# Nanobody design review: a SmpA/OmlA domain target

The target is the lipoprotein SmpA/OmlA domain-containing protein from Aureispira.

Target sequence: MKYLIYLVLFLFLLQSCNSAPLGPSDQELSTMTRFEKWASLEAGMSEENVFRILGEPSSKRVWAGQTSYKFECFTCKTTFNKNNELWSWFGPSEKLK

Starting nanobody, numbered sequentially rather than by an antibody scheme: QVQLVESGGGLVQAGGSLRLSCAASESISSFNAVGWFRQAPGPEREFVATIRMFRGSTYYRNSVKGRFTISRDNAKNTVYLQMNNMKPEDTAVYYCAAQVVAGSDHEEYFQYWGQGTQVTVSS

A model of the two together, with the target as the first chain:
Amino acid sequence: MKYLIYLVLFLFLLQSCNSAPLGPSDQELSTMTRFEKWASLEAGMSEENVFRILGEPSSKRVWAGQTSYKFECFTCKTTFNKNNELWSWFGPSEKLK
Amino acid sequence: QVQLVESGGGLVQAGGSLRLSCAASESISSFNAVGWFRQAPGPEREFVATIRMFRGSTYYRNSVKGRFTISRDNAKNTVYLQMNNMKPEDTAVYYCAAQVVAGSDHEEYFQYWGQGTQVTVSS
């Protein structure tokens, strides 16, 4: 009884570790526009998955424990916190007039 | 130009409910997101909720989770904020905002804003 309770609590703690959102599959990405790719981003995504979705960034800047990346368009950027979690982004501005 | 018109604000007693509406002059399915922000007396406007149009995903400020629900009706070009179990700290001017360029839920990434509707929660 006591060890089963500890095992259940341990498994519950493992299940409480949130996995980062993965975003679209590679198959889905093959038919998506650039706008749709930027629209698919979610807070918490890892750098690896963001680069898989968007392609490689053109530059990188690290400041105060955060990492920012610029991409090929003028306004295109992503910012990750110290835990490699996407927390801010802004995509292509061609949707604006 | 995109125009957004909020309605449904007013006075409600604590524990009560209100439903805000945001009517858009263009199809809401063409936006990346529509969100609600609020500004109480004081310095800052704060994020309340967003709905992202691509897959209908919703996101909430922690203090309103379980009490507020954002939803959409594409046929009516309208986004709703259902506010239940309201508290005095929910008192604010509520703004609807539209995000055309894909970005995160920070207010500077929303391009179009309504004029706001007052919500007052009496204790």
């Amino acid at each position: 009884m006591k060890y089963l309770i500890y095992l259940v609590l341990f498994l519950f703690l493992l299940q409480s570790c949130n996995s980062a959102p993965l975003g679209p599959s590679d198959q889905e990405l093959s038919t998506m526009t650039r706008f749709e790719k930027w629209a698919s981003l979610e807070a918490g995504m890892s750098e690896e998955n963001v680069f898989r979705i968007l392609g490689e960034p053109s530059s990188k800047r690290v400041w105060a424990g955060q990492t920012s990346y610029k991409f090929e368009c003028f306004t295109c950027k992503t910012t990750f916190n110290k835990n490699n979690e996407l927390w801010s982004w802004f995509g292509p501005s061609e949707k604006l007039k | 130009q995109v125009q957004l018109v909020e309605s449904g604000g007013g006075l409600v007693q604590a524990g009560g409910s209100l439903r805000l509406s945001c009517a858009a002059s263009e199809s809401i399915s063409s936006f990346n997101a529509v969100g609600w922000f609020r500004q109480a007396p004081g310095p800052e406007r704060e994020f309340v909720a967003t709905i992202r149009m691509f897959r209908g995903s919703t996101y909430y400020r922690n203090s309103v989770k379980g009490r507020f629900t954002i939803s959409r009706d594409n046929a009516k070009n309208t986004v709703y904020l259902q506010m239940n179990n309201m508290k005095p700290e929910d008192t604010a001017v509520y703004y609807c905002a539209a995000q055309v360029v894909a970005g995160s839920d920070h207010e500077e990434y929303f391009q179009y804003w309504g004029q706001g509707t007052q919500v007052t929660v009496s204790s």

All structures and outcomes here come from computation, and none has been measured.

## 1. Mutant S104L

The S104L mutant is predicted to be a worse binder than the starting design, which remains the incumbent. Leucine replaces a small hydroxyl side chain in binder CDR3 with a larger hydrophobic one. Neither design docks reliably, so no contact explains the loss.

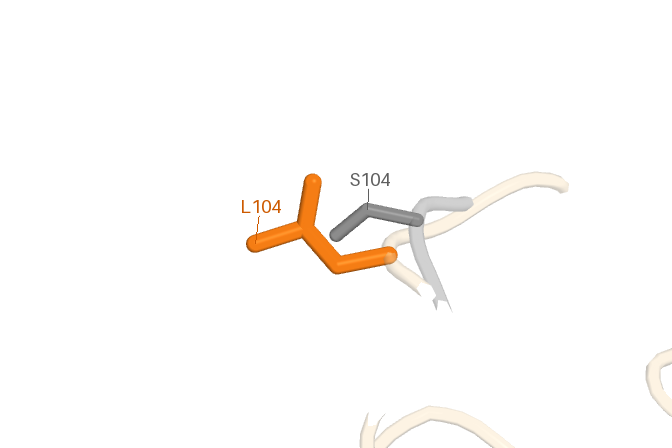
S104L, with the old binder overlaid on the new pose, the old side chain gray and the new one orange; target residues, otherwise blue, are too distant to appear. Here and below, any dashes link polar atoms that lie close in one sampled model; the text goes by what most predictions agree on, which may be fewer bonds.

## 2. Mutant V100G

V100G is expected to disfavor complex formation and is dropped. Glycine removes a branched side chain from CDR3 and may loosen the loop, but with both poses uncertain this is conjecture.

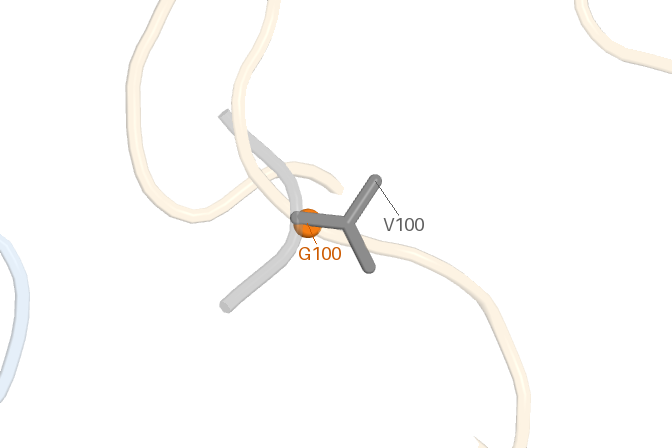
V100G, with the old binder overlaid on the new pose and no target residue near enough to draw.

## 3. Mutant Y59K

In the modelled complex, Y59K binds less favorably than the incumbent. An aromatic ring in CDR2 gives way to a flexible, positively charged chain. Neither residue can be placed against the target well enough to say why this hurts.

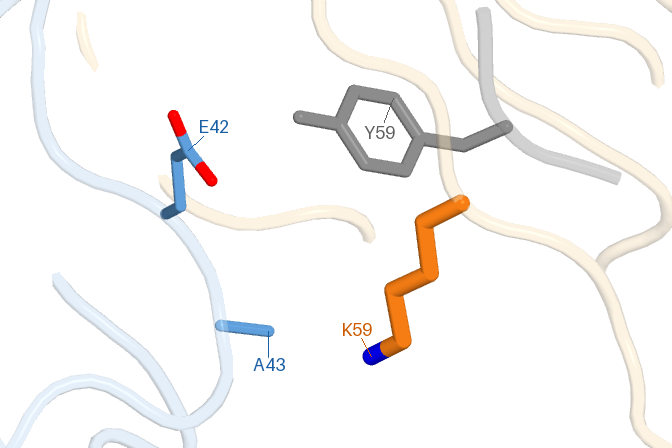
Y59K with target Glu42 and Ala43.

## 4. Mutant S104P

The S104P mutant is a worse predicted binder than the incumbent. Proline restricts the CDR3 backbone and removes both a hydroxyl and an amide hydrogen. Without a dependable pose for either design, the cause stays open.

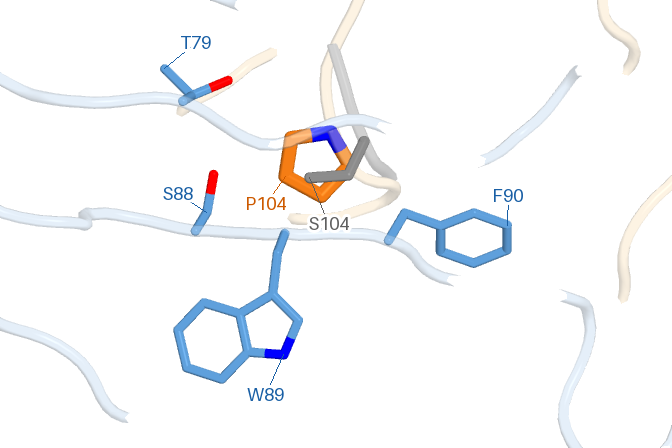
S104P, with the old binder overlaid on the new pose, beside target Thr79, Ser88, Trp89 and Phe90.

## 5. Mutant N32W

N32W is predicted to hinder complex formation. Tryptophan adds a large aromatic surface to CDR1 in place of a small amide, yet the binder still has no settled position on the target.

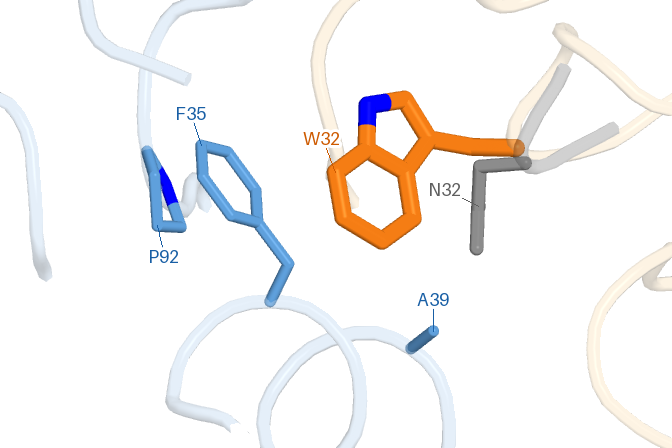
N32W with target Phe35, Ala39 and Pro92.

## 6. Mutant Y59F

As modelled, Y59F binds less favorably than the incumbent, which is still the starting design. The replacement keeps the CDR2 ring and removes only its hydroxyl. That suggests the hydroxyl is useful, although the uncertain poses identify no partner for it.

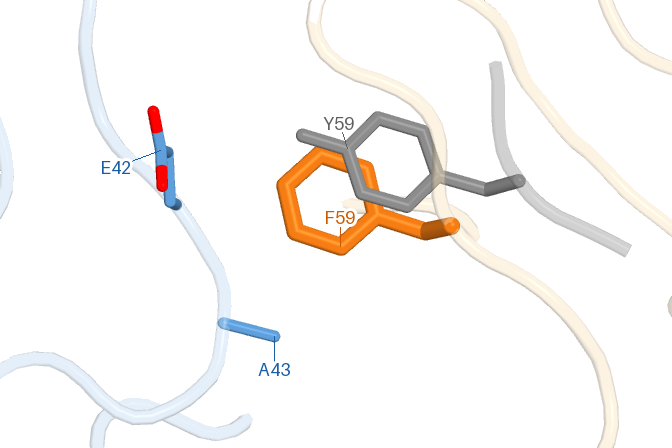
Y59F with target Glu42 and Ala43.

## 7. Mutant R55H

The R55H mutant is predicted to be a better binder and becomes the incumbent. With Arg55 the binder has no reliable pose. With His55 it has one, and this CDR2 ring rests against Glu42 in a target loop.

Arginine might seem the natural partner for glutamate, so charge alone does not account for the result. The shorter, less flexible histidine may simply fit better.

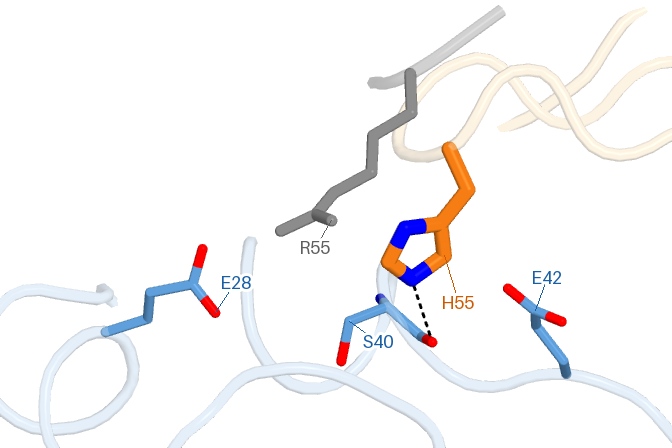
R55H with target Glu28, Ser40 and Glu42.

## 8. Mutant S104M

S104M is expected to strongly disfavor complex formation relative to the new incumbent. Binder Ser104 lies against Ser88 and Trp89 on a target strand. Its side chain hydrogen-bonds to Ser88 and to the Trp89 backbone, while its own backbone also pairs with that of Trp89.

With methionine, the pose becomes uncertain. The longer side chain lacks the hydroxyl and probably crowds this close approach to the strand.

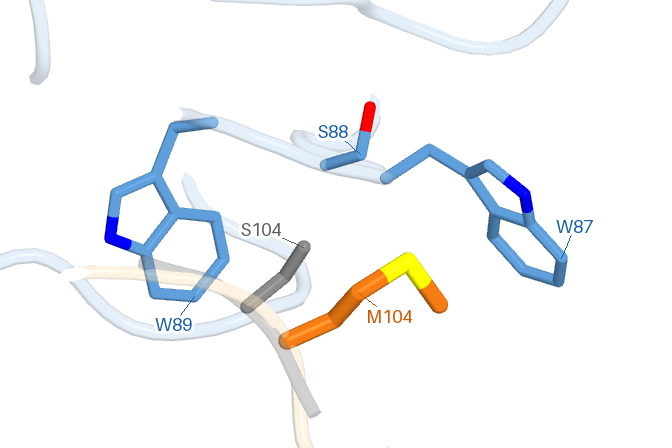
S104M with target Trp87, Ser88 and Trp89.

## 9. Mutant Y59F

Modelled on the R55H background, Y59F binds less favorably than the incumbent. Binder Tyr59 here forms a hydrogen bond to target Glu42, which phenylalanine cannot make, and the mutant has no clear placement. The bond plausibly helps to position CDR2 in this incumbent.

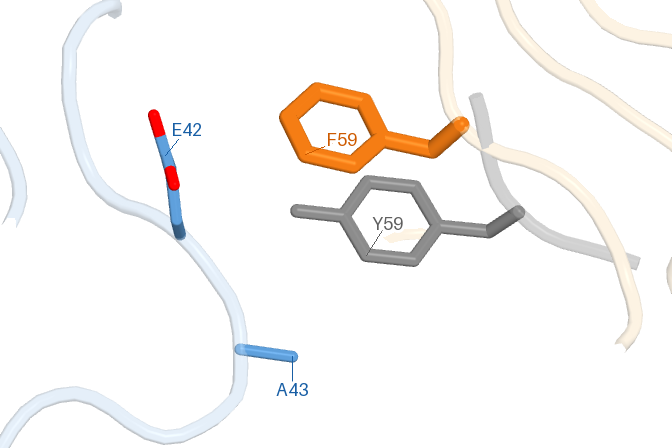
Y59F beside target Glu42 and Ala43.

## 10. Mutant S104P

On the R55H background, S104P gives a far worse predicted binder than the incumbent. The hydrogen bonds from binder Ser104 to target Ser88 and Trp89 give way to an unresolved pose. Proline can donate a hydrogen bond from neither its side chain nor its backbone, which likely makes it a poor partner for the strand.

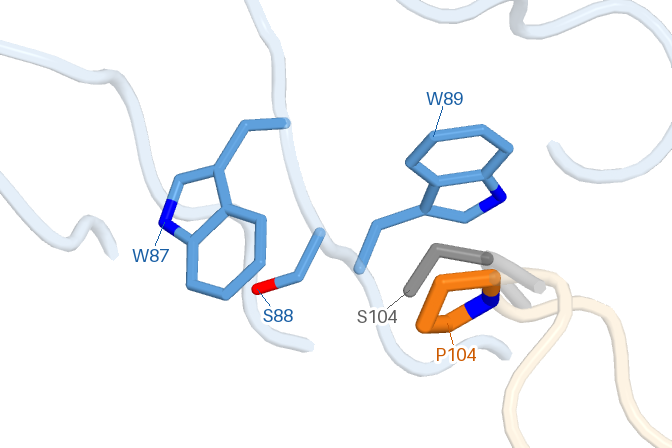
S104P with target Trp87, Ser88 and Trp89.

## 11. Mutant S104G

S104G is predicted to impair complex formation severely. Where serine fits against target Ser88 and Trp89, glycine leaves no trustworthy pose. Glycine cannot crowd the site, so bulk is not the whole explanation at this position. Serine appears to combine small size, a hydroxyl and a suitable degree of backbone restraint.

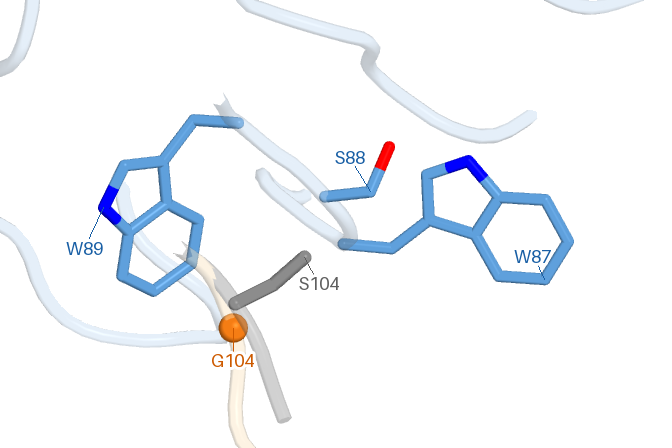
S104G with target Trp87, Ser88 and Trp89.

## 12. Mutant G103S

In the modelled complex, G103S binds far more favorably and joins R55H in the incumbent. Binder Gly103 only grazes target Trp89 and Phe90, whereas Ser103 sits against Phe90.

The interface also shifts elsewhere. Binder Ala102 gains contact with Phe35 and Ala39 in a target helix, plus a backbone hydrogen bond with target Pro92. Binder Asn32 leaves target Ala39, and binder Ser57 and Tyr59 lose their hydrogen bonds to target Glu42. Serine may stiffen CDR3 and seat it well enough to outweigh those losses in the other loops.

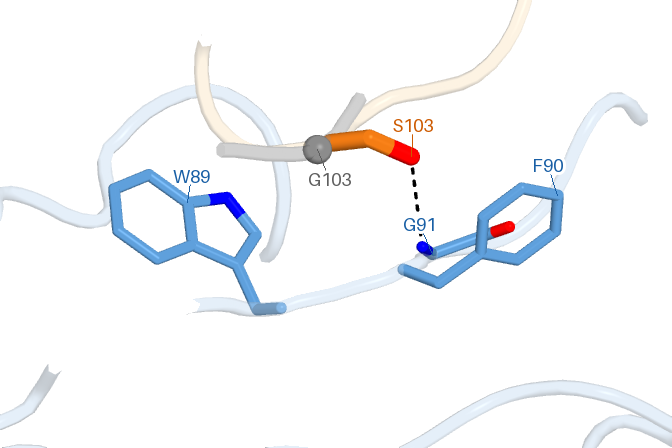
G103S with target Trp89, Phe90 and Gly91.

## 13. Mutant A102F

The A102F mutant is predicted to be a far worse binder than the incumbent. Ala102 in CDR3 nestles against target Phe35, Trp38 and Ala39, while its backbone hydrogen-bonds with those of target Gly91 and Pro92. With phenylalanine, no reliable pose remains. Although the surroundings are hydrophobic, they probably leave no room for a ring while the backbones stay paired.

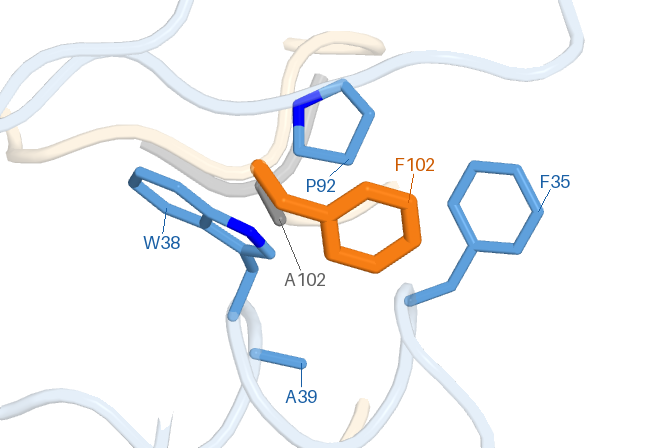
A102F with target Phe35, Trp38, Ala39 and Pro92.

## 14. Mutant S104R

S104R is expected to disfavor complex formation by a wide margin. In this incumbent, binder Ser104 still contacts target Ser88 and Trp89 and bonds to the Trp89 backbone through both side chain and main chain, though its hydrogen bond to Ser88 is absent. The arginine mutant cannot be placed with confidence. Its long, charged side chain presumably cannot reproduce serine's short-range geometry.

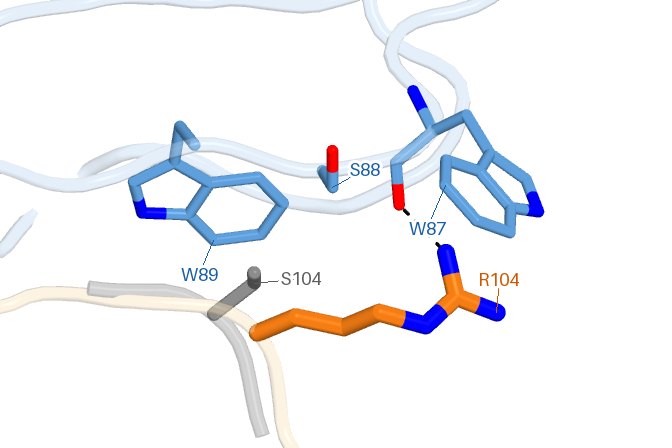
S104R with target Trp87, Ser88 and Trp89.

## 15. Mutant S30R

As modelled, S30R binds about as favorably as the incumbent and is not retained. Ser30 in CDR1 brushes target Lys95, while Arg30 lies against target Leu96. The new contact may be too peripheral to matter, or its benefit may be offset by placing a positive charge near that lysine.

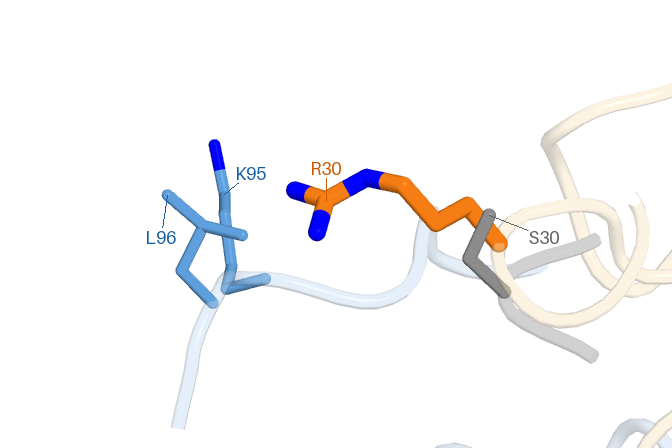
S30R with target Lys95 and Leu96.

## 16. Mutant Y59G

The Y59G mutant is predicted to be about as good a binder as the incumbent, which keeps its tyrosine. Binder Tyr59 now only skims target Glu42, and glycine makes no consistent contact. Binder Val101 meanwhile trades contact with target Ser93 for Gly91.

Losing the whole side chain is tolerated here, although losing only the hydroxyl hurts in earlier backgrounds. A likely reason is that the hydrogen bond to target Glu42 has already gone with G103S.

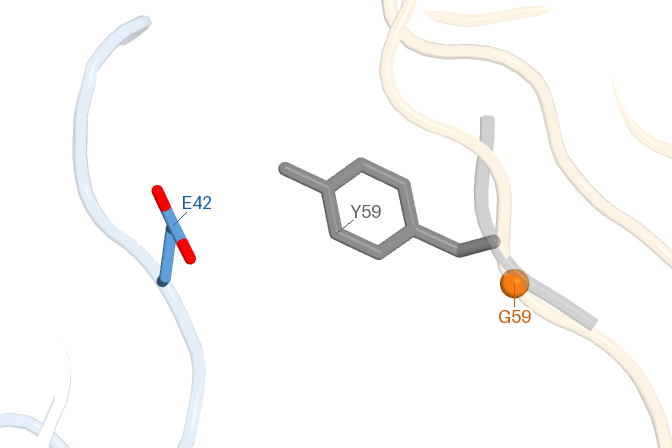
Y59G with target Glu42.

## 17. Mutant Y109N

Y109N is predicted to favor complex formation and is carried forward. Both tyrosine and asparagine at this CDR3 position lie against target Phe90, so that contact alone does not explain the gain.

Elsewhere, binder Tyr59, Val100 and Val101 pick up contacts with target Glu42, Lys95 and Gly91, respectively. Binder Ala102 loses its contact with target Phe35 and its backbone bond with Pro92. The smaller residue may let the loop settle into a better overall fit.

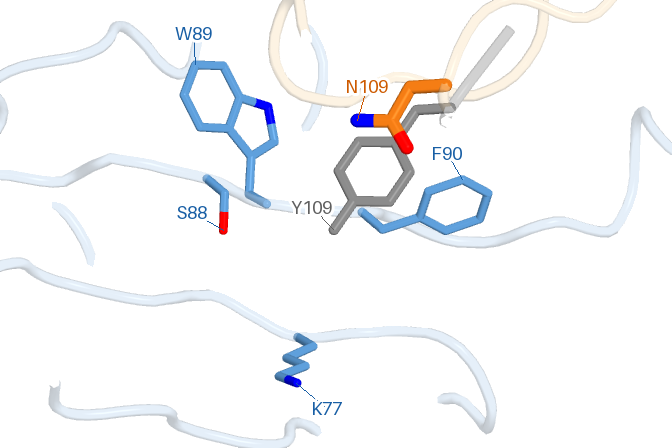
Y109N with target Lys77, Ser88, Trp89 and Phe90.

## The resulting design

The best design carries R55H, G103S and Y109N. Its predicted binding is far better than that of the starting nanobody, though confidence in the interface is only moderate.

Final sequence: QVQLVESGGGLVQAGGSLRLSCAASESISSFNAVGWFRQAPGPEREFVATIRMFHGSTYYRNSVKGRFTISRDNAKNTVYLQMNNMKPEDTAVYYCAAQVVASSDHEENFQYWGQGTQVTVSS

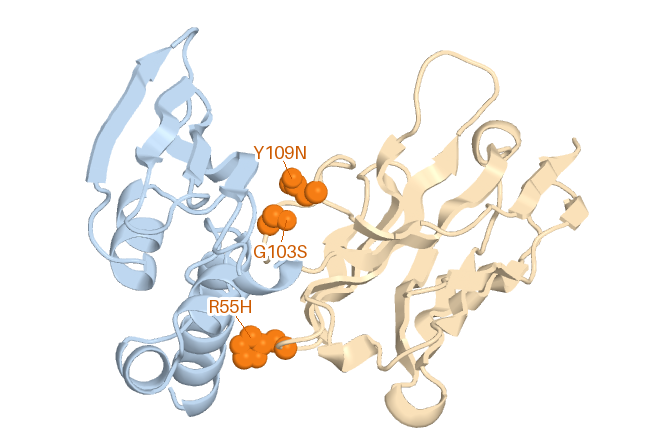
The final complex, with the target pale blue, the binder pale orange and the side chains that differ from the start as orange spheres.

## What this target wants from a binder

The predictions favor a CDR3 that runs closely along the target strand from Trp87 to Phe90 and into the following loop. At its center they favor small side chains. Binder Ala102 fits against target Trp38 and Ala39 and pairs with the Gly91 backbone, binder Ser103 meets target Phe90, and binder Ser104 bonds to the target Trp89 backbone. Asparagine is preferred to tyrosine at binder position 109.

Hydrophobic contacts flank this center. Binder Val100 meets target Lys95 and Leu96, binder Val101 reaches target Phe90 and Leu96, and binder Phe54 covers target Met32, Glu36 and Ala39. Binder Arg52 and His106 add hydrogen bonds to the backbones of target Leu41 and Trp87, respectively, and binder Gln111 touches target Leu96. Of these binder positions only 100 has been varied, so preferences at the others are untested. Histidine is favored over arginine at binder position 55, although it is not among the final interface contacts.

The predictions argue against bulk at binder position 102, glycine at 100 or 103, and every tested replacement of Ser104. Positions 30 and 59 look more tolerant, but each rests on one neutral replacement, and Tyr59 appears worth keeping wherever it hydrogen-bonds to target Glu42.